The target was a HIT family protein from Halobacteria.

Target sequence: MSDCVFCEIVADAESAHRLYEDDRTLAVLDDAPAATGHALVVPKAHHETLTDMPGDLASAVFWTVQRVAAGIEDALDPDGVSVVQSNGAAAGQEIGHAHVHVVPRHGDDDVTVSWPDDGEVDAETARRLRDAL

Starting antibody Fv, numbered sequentially along each chain: VH: EVQLQESGPSLVKPSQTLSLTCSVTGDSKTSGQYSWIRKFPGNKLEYMGYINDRDYEEYHPSLKSRISITRDTSKNQHYLQLSSVTTEDTATYYCANGPYEYWGEGTLVTVSA VL: DIVLTQSPATLSVTPGDSVSLSCRASQSIENLLHWYQQKSHESPRLLIKYVSTSLSGIPSRFSGSGSGTDFTLSINSVETEDFGMYFCQQGYDSPTTFGGGTKLEIK

Predicted structure:
Amino acid sequence: MSDCVFCEIVADAESAHRLYEDDRTLAVLDDAPAATGHALVVPKAHHETLTDMPGDLASAVFWTVQRVAAGIEDALDPDGVSVVQSNGAAAGQEIGHAHVHVVPRHGDDDVTVSWPDDGEVDAETARRLRDAL
Amino acid sequence: EVQLQESGPSLVKPSQTLSLTCSVTGDSKTSGQYSWIRKFPGNKLEYMGYINDRDYEEYHPSLKSRISITRDTSKNQHYLQLSSVTTEDTATYYCANGPYEYWGEGTLVTVSA
Amino acid sequence: DIVLTQSPATLSVTPGDSVSLSCRASQSIENLLHWYQQKSHESPRLLIKYVSTSLSGIPSRFSGSGSGTDFTLSINSVETEDFGMYFCQQGYDSPTTFGGGTKLEIK
């Protein structure tokens, strides 16, 4: 088998609280949650990052993210929901299998998702990105 | 303890539309995927497509131009429509909740002039 | 589409024999391979998911192995209730596909 913990979770239903499963995706509770109801959504096929996934698989993952976020709203009535997906160590990815955090939020929680806002807009960067897309 | 049951005509003429109903009873909270699969003479299984409980639809590419899967949550039913059928569509049709742990009993549909 | 090739097409055995059924994928599907049993006049029944994980209530004589492209369903000491069709299915890529099946029949 692989050394990937998410591949093991996909194949081992006993070790995780499974929330939803379809042909290509799995949702489980995070085992070290940042908040009550903190969920993870993963593709069943092993892909390290979002850009490594085929487009139809990436779409399937985000349909499941939407489903889980709606379920959190219905069941837990949070003040908000954060959806976070990180690619690469610099972005905070610790496990090399793409996973999407779906985190219930409350106004006084201690969960932090923020960016600095003091950068400058650069038109050359916009042109380079358009050319690459 | 989810139970599924297919219903609809057992005989359809070529060029007509095949329409089937899947009725679901029991608690299927762990899956919101409502699928159709068929088995041809000769024991070949083919996934046809699904609809989920958010009305997202996905179909086998070879069927995409003539298949429709819809649902009615108030009746706990989902439906298959396959247009422009030929004798090659003769098969036993199954509905299933996924990932394919619960299957209906199957219904044989014969396409014959 | 990922093609799953099952062999043999037919396997004739006496109850008590041990058998192995093969499923080969046209490309790597990792461990996203599942096994179904279908007896005459019944619906398919999921036996084993993800190569080797048995569903609740499946007899211990059924086991699965393999990875990547080559997969095996083993039945240790076949019983009379085991005769029927066996299919593999891949969940790696869309569309999901099934193998052509192996018929297990009494000798």

All structures and binding outcomes here were computed, with no affinity measurements behind them.

The first variant combined heavy-chain Y100H with light-chain N31D, T53V and G91H. Heavy-chain Tyr100 had hydrogen-bonded to target Asp23, which light-chain Gly91 grazed. Light-chain Asn31 had rested on target Met1, and Thr53 had bonded to the target's Ala11 backbone. Predicted binding was reduced. The new light-chain His91 lay against target Asp23, but the other replacements kept only faint contact. The lost hydrogen bonds probably mattered, as valine has no hydroxyl and histidine has less reach than tyrosine.

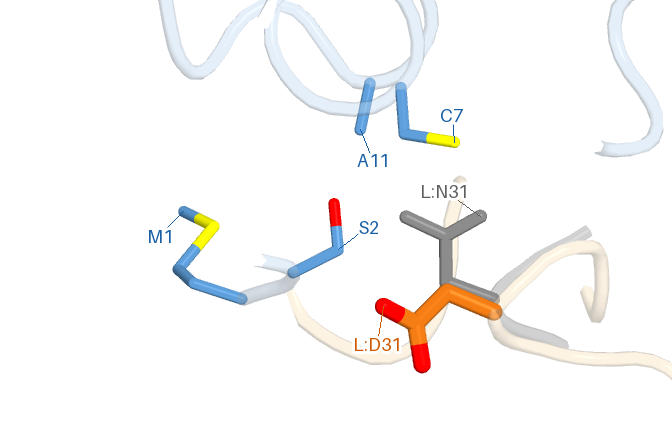
Light-chain N31D near target Met1, Cys7 and Ala11, with the old side chain gray, the new one orange and target residues blue. Dashes in these pictures mark polar contacts in a single prediction; the text follows the consensus of the predictions, so the two can differ.

Heavy-chain Y56F and light-chain S94Q altered residues that lay against target Trp63 and Arg24, respectively. Predicted binding was essentially unchanged, and the starting design remained the parent sequence. Both contacts survived, suggesting that the tyrosine hydroxyl added little against the tryptophan ring.

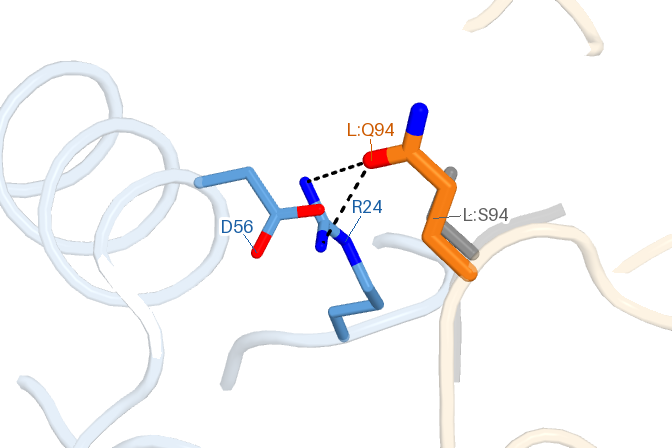
Light-chain S94Q beside target Arg24 and Asp56.

Light-chain Y50W replaced a CDR-L2 tyrosine that touched target Val10, Ala11 and Lys44 and hydrogen-bonded to Glu21 and Lys44. This variant was a far poorer predicted binder, and no reliable complex could be modelled. Tryptophan's larger double ring may not have fitted between these target residues.

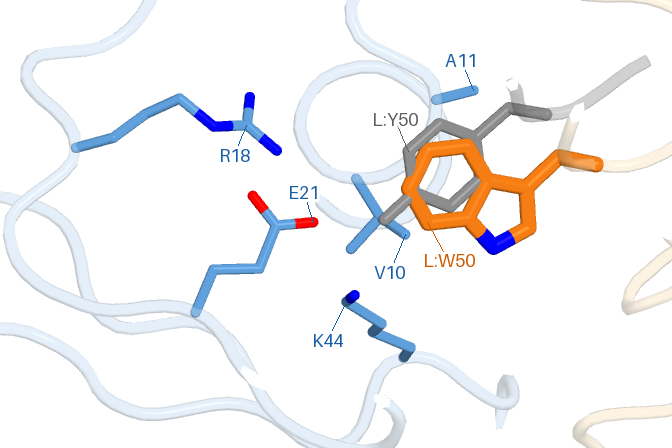
Light-chain Y50W among target Val10, Ala11, Glu21 and Lys44.

Heavy-chain Q33N and Y50T were tested together. Gln33, in CDR-H1, had hydrogen-bonded to the side chain and backbone of target Asp23, while heavy-chain Tyr50 had no consistent target contact. Predicted binding improved, and this became the parent sequence. The shorter Asn33 bonded to target Tyr20 instead, and heavy-chain Ser31 gained contact with Tyr20 and a hydrogen bond to the target's Glu21 backbone. CDR-H1 seemed to sit better along this strand, although Thr50, itself still without steady contact, could have helped indirectly.

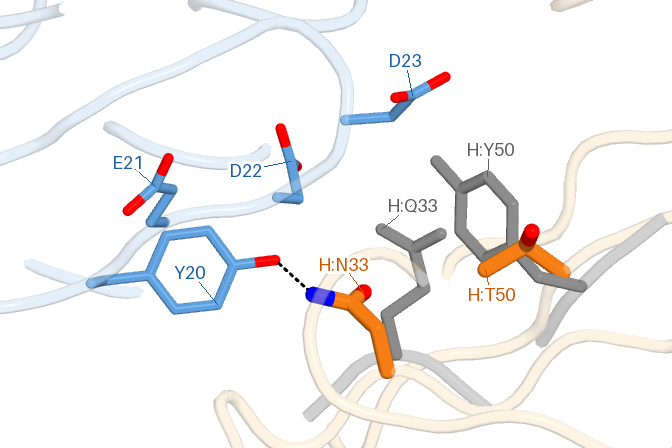
Heavy-chain Q33N and Y50T with target Tyr20, Glu21, Asp22 and Asp23.

Another variant carried heavy-chain R54H, Y56I, P99K and Y100H. In CDR-H2, Arg54 had touched target Arg67 and Tyr56 had touched target Trp63. In CDR-H3, Pro99 and Tyr100 had covered the target's Glu21, Asp22 and Asp23. Predicted binding fell sharply, leaving no dependable model of the complex. Although lysine complements acidic residues in charge, losing the rigid proline and the neighboring tyrosine may have undone the loop's fit.

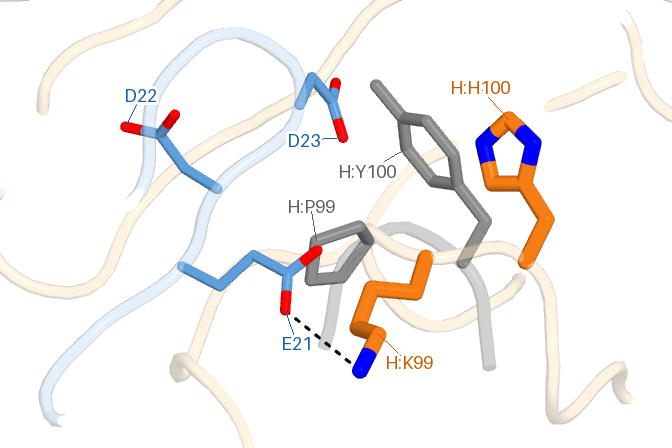
Heavy-chain P99K and Y100H beside target Glu21, Asp22 and Asp23.

Light-chain L32Q was paired with Y50W. Leu32 had lain against target Lys44 and Ala45, and Tyr50 had touched target Val10 and Ala11 while bonding to Glu21 and Lys44. The result was a much poorer predicted binder whose placement was uncertain. Since Y50W alone had done similar damage, the effect of a polar glutamine at position 32 could not be separated.

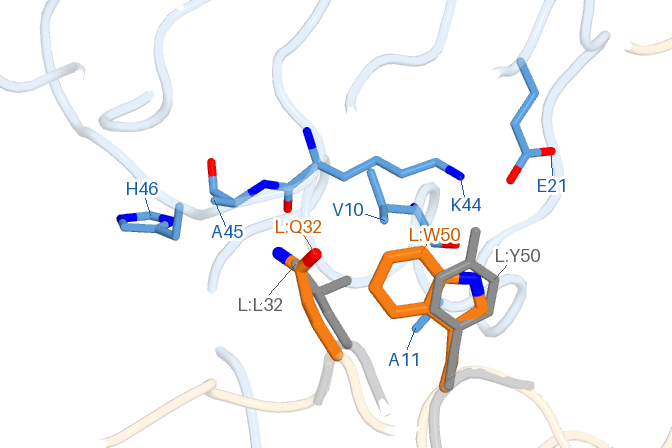
Light-chain Y50W and L32Q around target Val10, Glu21, Lys44 and Ala45.

Light-chain E30I changed a CDR-L1 glutamate that contacted target Ala45 and His46 and hydrogen-bonded to the His46 backbone. Predicted binding was reduced. Isoleucine still touched target His46, but its hydrocarbon side chain could not accept a hydrogen bond, a likely reason for the decline. Heavy-chain Ser31 also lost its contacts with target Tyr20 and Glu21. Light-chain Asp93 no longer sat close to the like-charged target Asp56, but that evidently did not compensate.

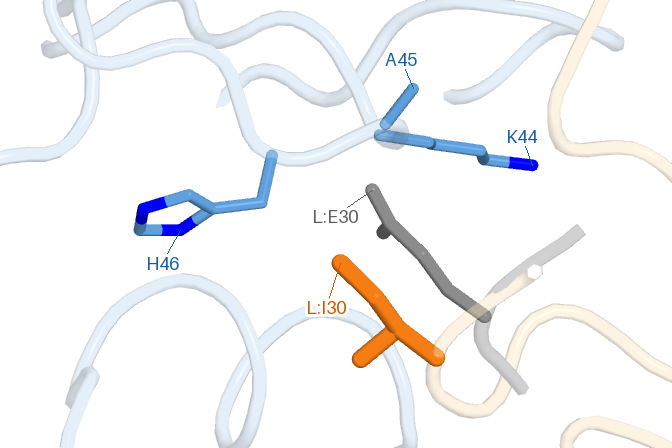
Light-chain E30I next to target Lys44, Ala45 and His46.

Heavy-chain S31N, R54K and Y56R were combined with light-chain Y50F. Ser31 had engaged target Tyr20, Glu21 and Arg67, while Arg54 and Tyr56 had touched target Arg67 and Trp63. Light-chain Tyr50 had bonded to target Glu21 and Lys44. Predicted binding stayed about level, so the parent sequence was retained. Heavy-chain Asn31 kept the bond to the target's Glu21 backbone, Lys54 only brushed target Arg67, and Arg56 stayed on target Trp63 while approaching the like-charged Arg24. Light-chain Phe50 lost the hydrogen bonds but lay against target Val10, Ala11 and Lys44. Ring size therefore seemed more important there than the hydroxyl, unless the other mutations masked a loss.

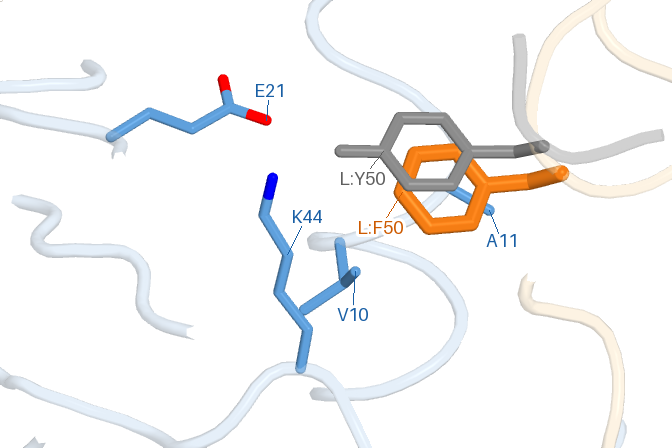
Light-chain Y50F among target Val10, Ala11, Glu21 and Lys44.

Heavy-chain Y100L and light-chain L32Y replaced the ring lying on target Asp23 and the leucine against target Lys44 and Ala45. Predicted binding was greatly reduced, and the antibody could not be placed reliably. Leucine offers an aspartate no polar partner, and tyrosine may have crowded the light-chain site. Either could have been responsible.

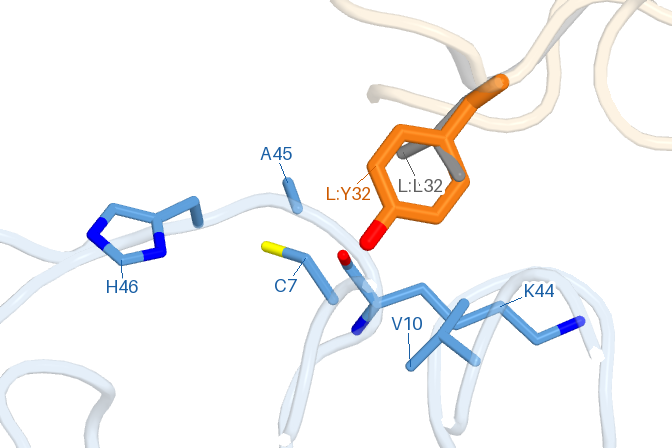
Light-chain L32Y, overlaid on the earlier design's pose, near target Val10, Lys44 and Ala45.

Heavy-chain Y100R came with light-chain E30K, T53L and S94R. The original residues had contacted target Asp23, His46, Ala11 and Arg24, respectively. This was a far poorer predicted binder, with no trustworthy bound structure. Plausible causes included losing the side chains that bonded to the target's His46 and Ala11 backbones and introducing a positive charge beside target Arg24.

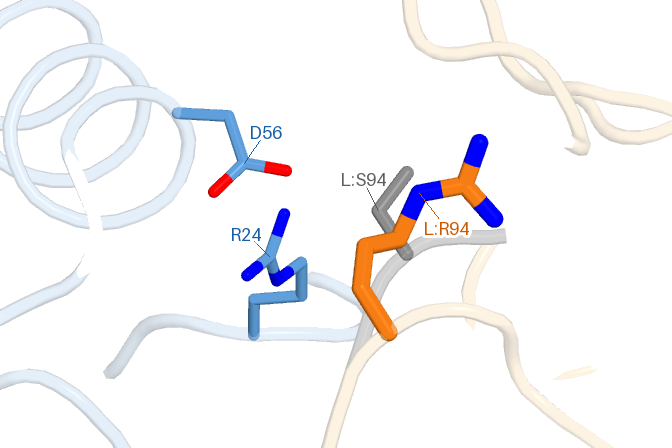
Light-chain S94R beside target Arg24 and Asp56.

Heavy-chain S31G and Y56F removed the serine side chain at target Tyr20 and Glu21 and the hydroxyl from the ring on target Trp63. Predicted binding hardly moved, and neither mutation was kept. Phe56 preserved its contact, whereas Gly31 merely grazed target Arg67. The serine's contacts thus appeared dispensable, making them an unlikely sole explanation for the earlier Q33N/Y50T gain or E30I loss.

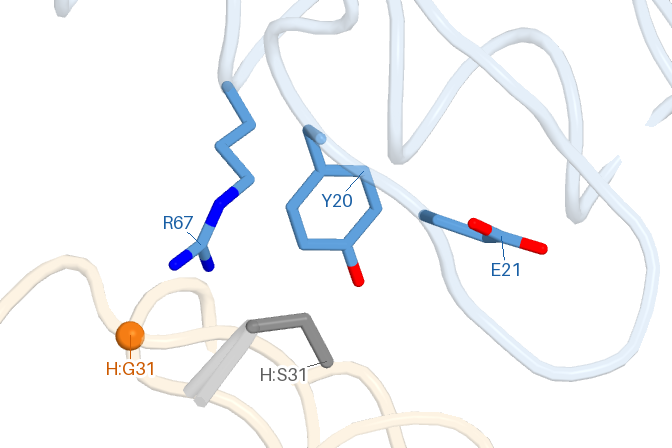
Heavy-chain S31G near target Tyr20, Glu21 and Arg67.

Heavy-chain N52H changed a CDR-H2 asparagine that only just reached target Tyr20 and Arg67. It gave a better predicted binder and was carried into the parent sequence. His52 hydrogen-bonded to target Tyr20 and lay against Asp22, so its larger polar ring probably filled underused space. Heavy-chain Asn33 also gained a bond to the target's Glu21 backbone. Heavy-chain Asp53 replaced Arg54 in packing against target Arg67, while Pro99 lost contact with target Asp22.

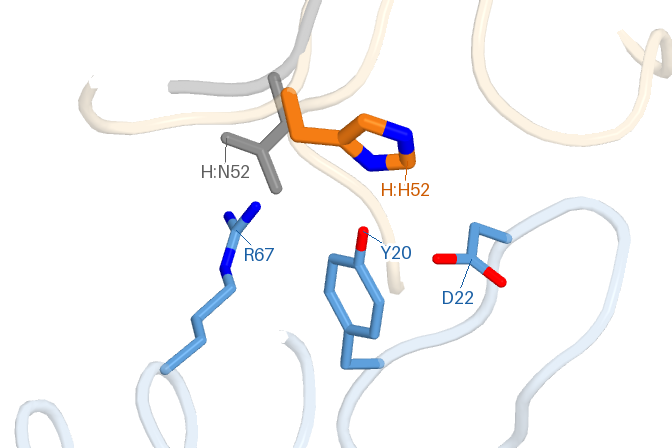
Heavy-chain N52H with target Tyr20, Asp22 and Arg67.

Heavy-chain G32I and Y56F were joined by light-chain L32Y and Y50F. Gly32 had grazed target Arg67 and Tyr56 had touched target Trp63, while both light-chain residues had contacted target Lys44. Predicted binding dropped steeply, and the modelled arrangement was unreliable. Both phenylalanines had been tolerated in other combinations, so suspicion fell on added bulk at position 32 of either chain, especially the recurring light-chain L32Y.

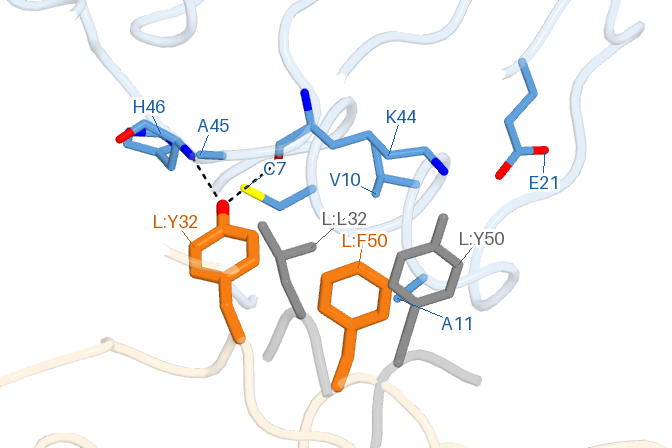
Light-chain L32Y and Y50F around target Val10, Glu21, Lys44 and Ala45.

Heavy-chain T30I and G32E were combined with light-chain N31Y and Y92M. Thr30 had shared a backbone hydrogen bond with target Glu21, and Gly32 had brushed target Arg67. On the light chain, Asn31 had scarcely reached target Ala11, and Tyr92 had rested on target Ala45. Predicted binding improved, and all four mutations entered the parent sequence. Light-chain Tyr31 spread across target Met1, Cys7, Val10 and Ala11 and bonded to the Lys44 backbone, while Met92 kept the contact with target Ala45. Heavy-chain Ile30 and Glu32 touched the target only lightly, and Pro99 regained target Asp22. Covering a nonpolar patch with tyrosine was the likeliest source of the gain, though N31Y was never tested alone.

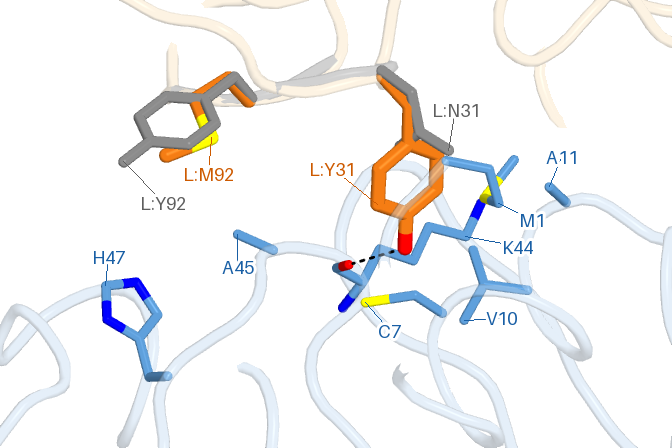
Light-chain N31Y and Y92M near target Met1, Cys7, Val10, Ala11, Lys44 and Ala45.

That variant was the best overall, carrying heavy-chain T30I, G32E, Q33N, Y50T and N52H with light-chain N31Y and Y92M. It was a far better predicted binder than the starting design, although its modelled interface was only moderately confident.

Final sequences: VH: EVQLQESGPSLVKPSQTLSLTCSVTGDSKISENYSWIRKFPGNKLEYMGTIHDRDYEEYHPSLKSRISITRDTSKNQHYLQLSSVTTEDTATYYCANGPYEYWGEGTLVTVSA VL: DIVLTQSPATLSVTPGDSVSLSCRASQSIEYLLHWYQQKSHESPRLLIKYVSTSLSGIPSRFSGSGSGTDFTLSINSVETEDFGMYFCQQGMDSPTTFGGGTKLEIK

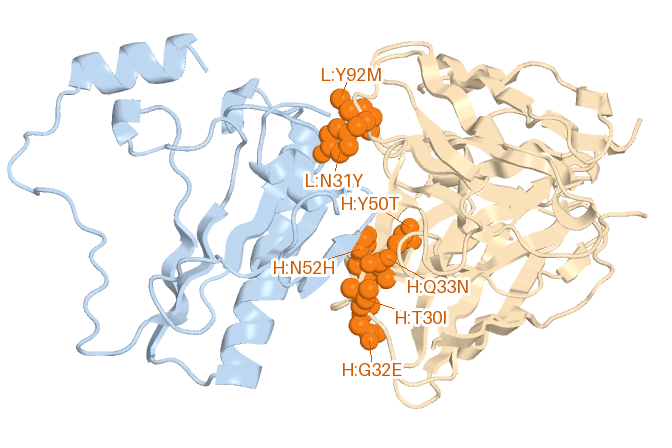
The final complex, with the target pale blue, the binder pale orange and side chains that differ from the start shown as orange spheres.

On the heavy chain, the predictions favored hydrogen-bonding side chains along the target's stretch from Tyr20 to Asp23: Asn33, His52 and Tyr100, supported by Pro99. Heavy-chain Asp53 and Glu58 formed salt bridges with target Arg67 and Arg24, though neither was varied. Heavy-chain positions 31 and 56 were more permissive.

On the light chain, the predictions favored single aromatic rings at positions 31 and 50 over target Val10 and Ala11, with Leu32 against target Lys44 and Ala45. Glu30 and Thr53 supplied polar partners for the target's His46 and Ala11 backbones, and the unmutated Lys49 paired with target Asp12.

The clearest things to avoid were tryptophan at light-chain position 50 and a nonpolar isoleucine at light-chain position 30. Replacing heavy-chain Tyr100, light-chain Leu32 or light-chain Thr53 also always coincided with reduced predicted binding, but only alongside other mutations.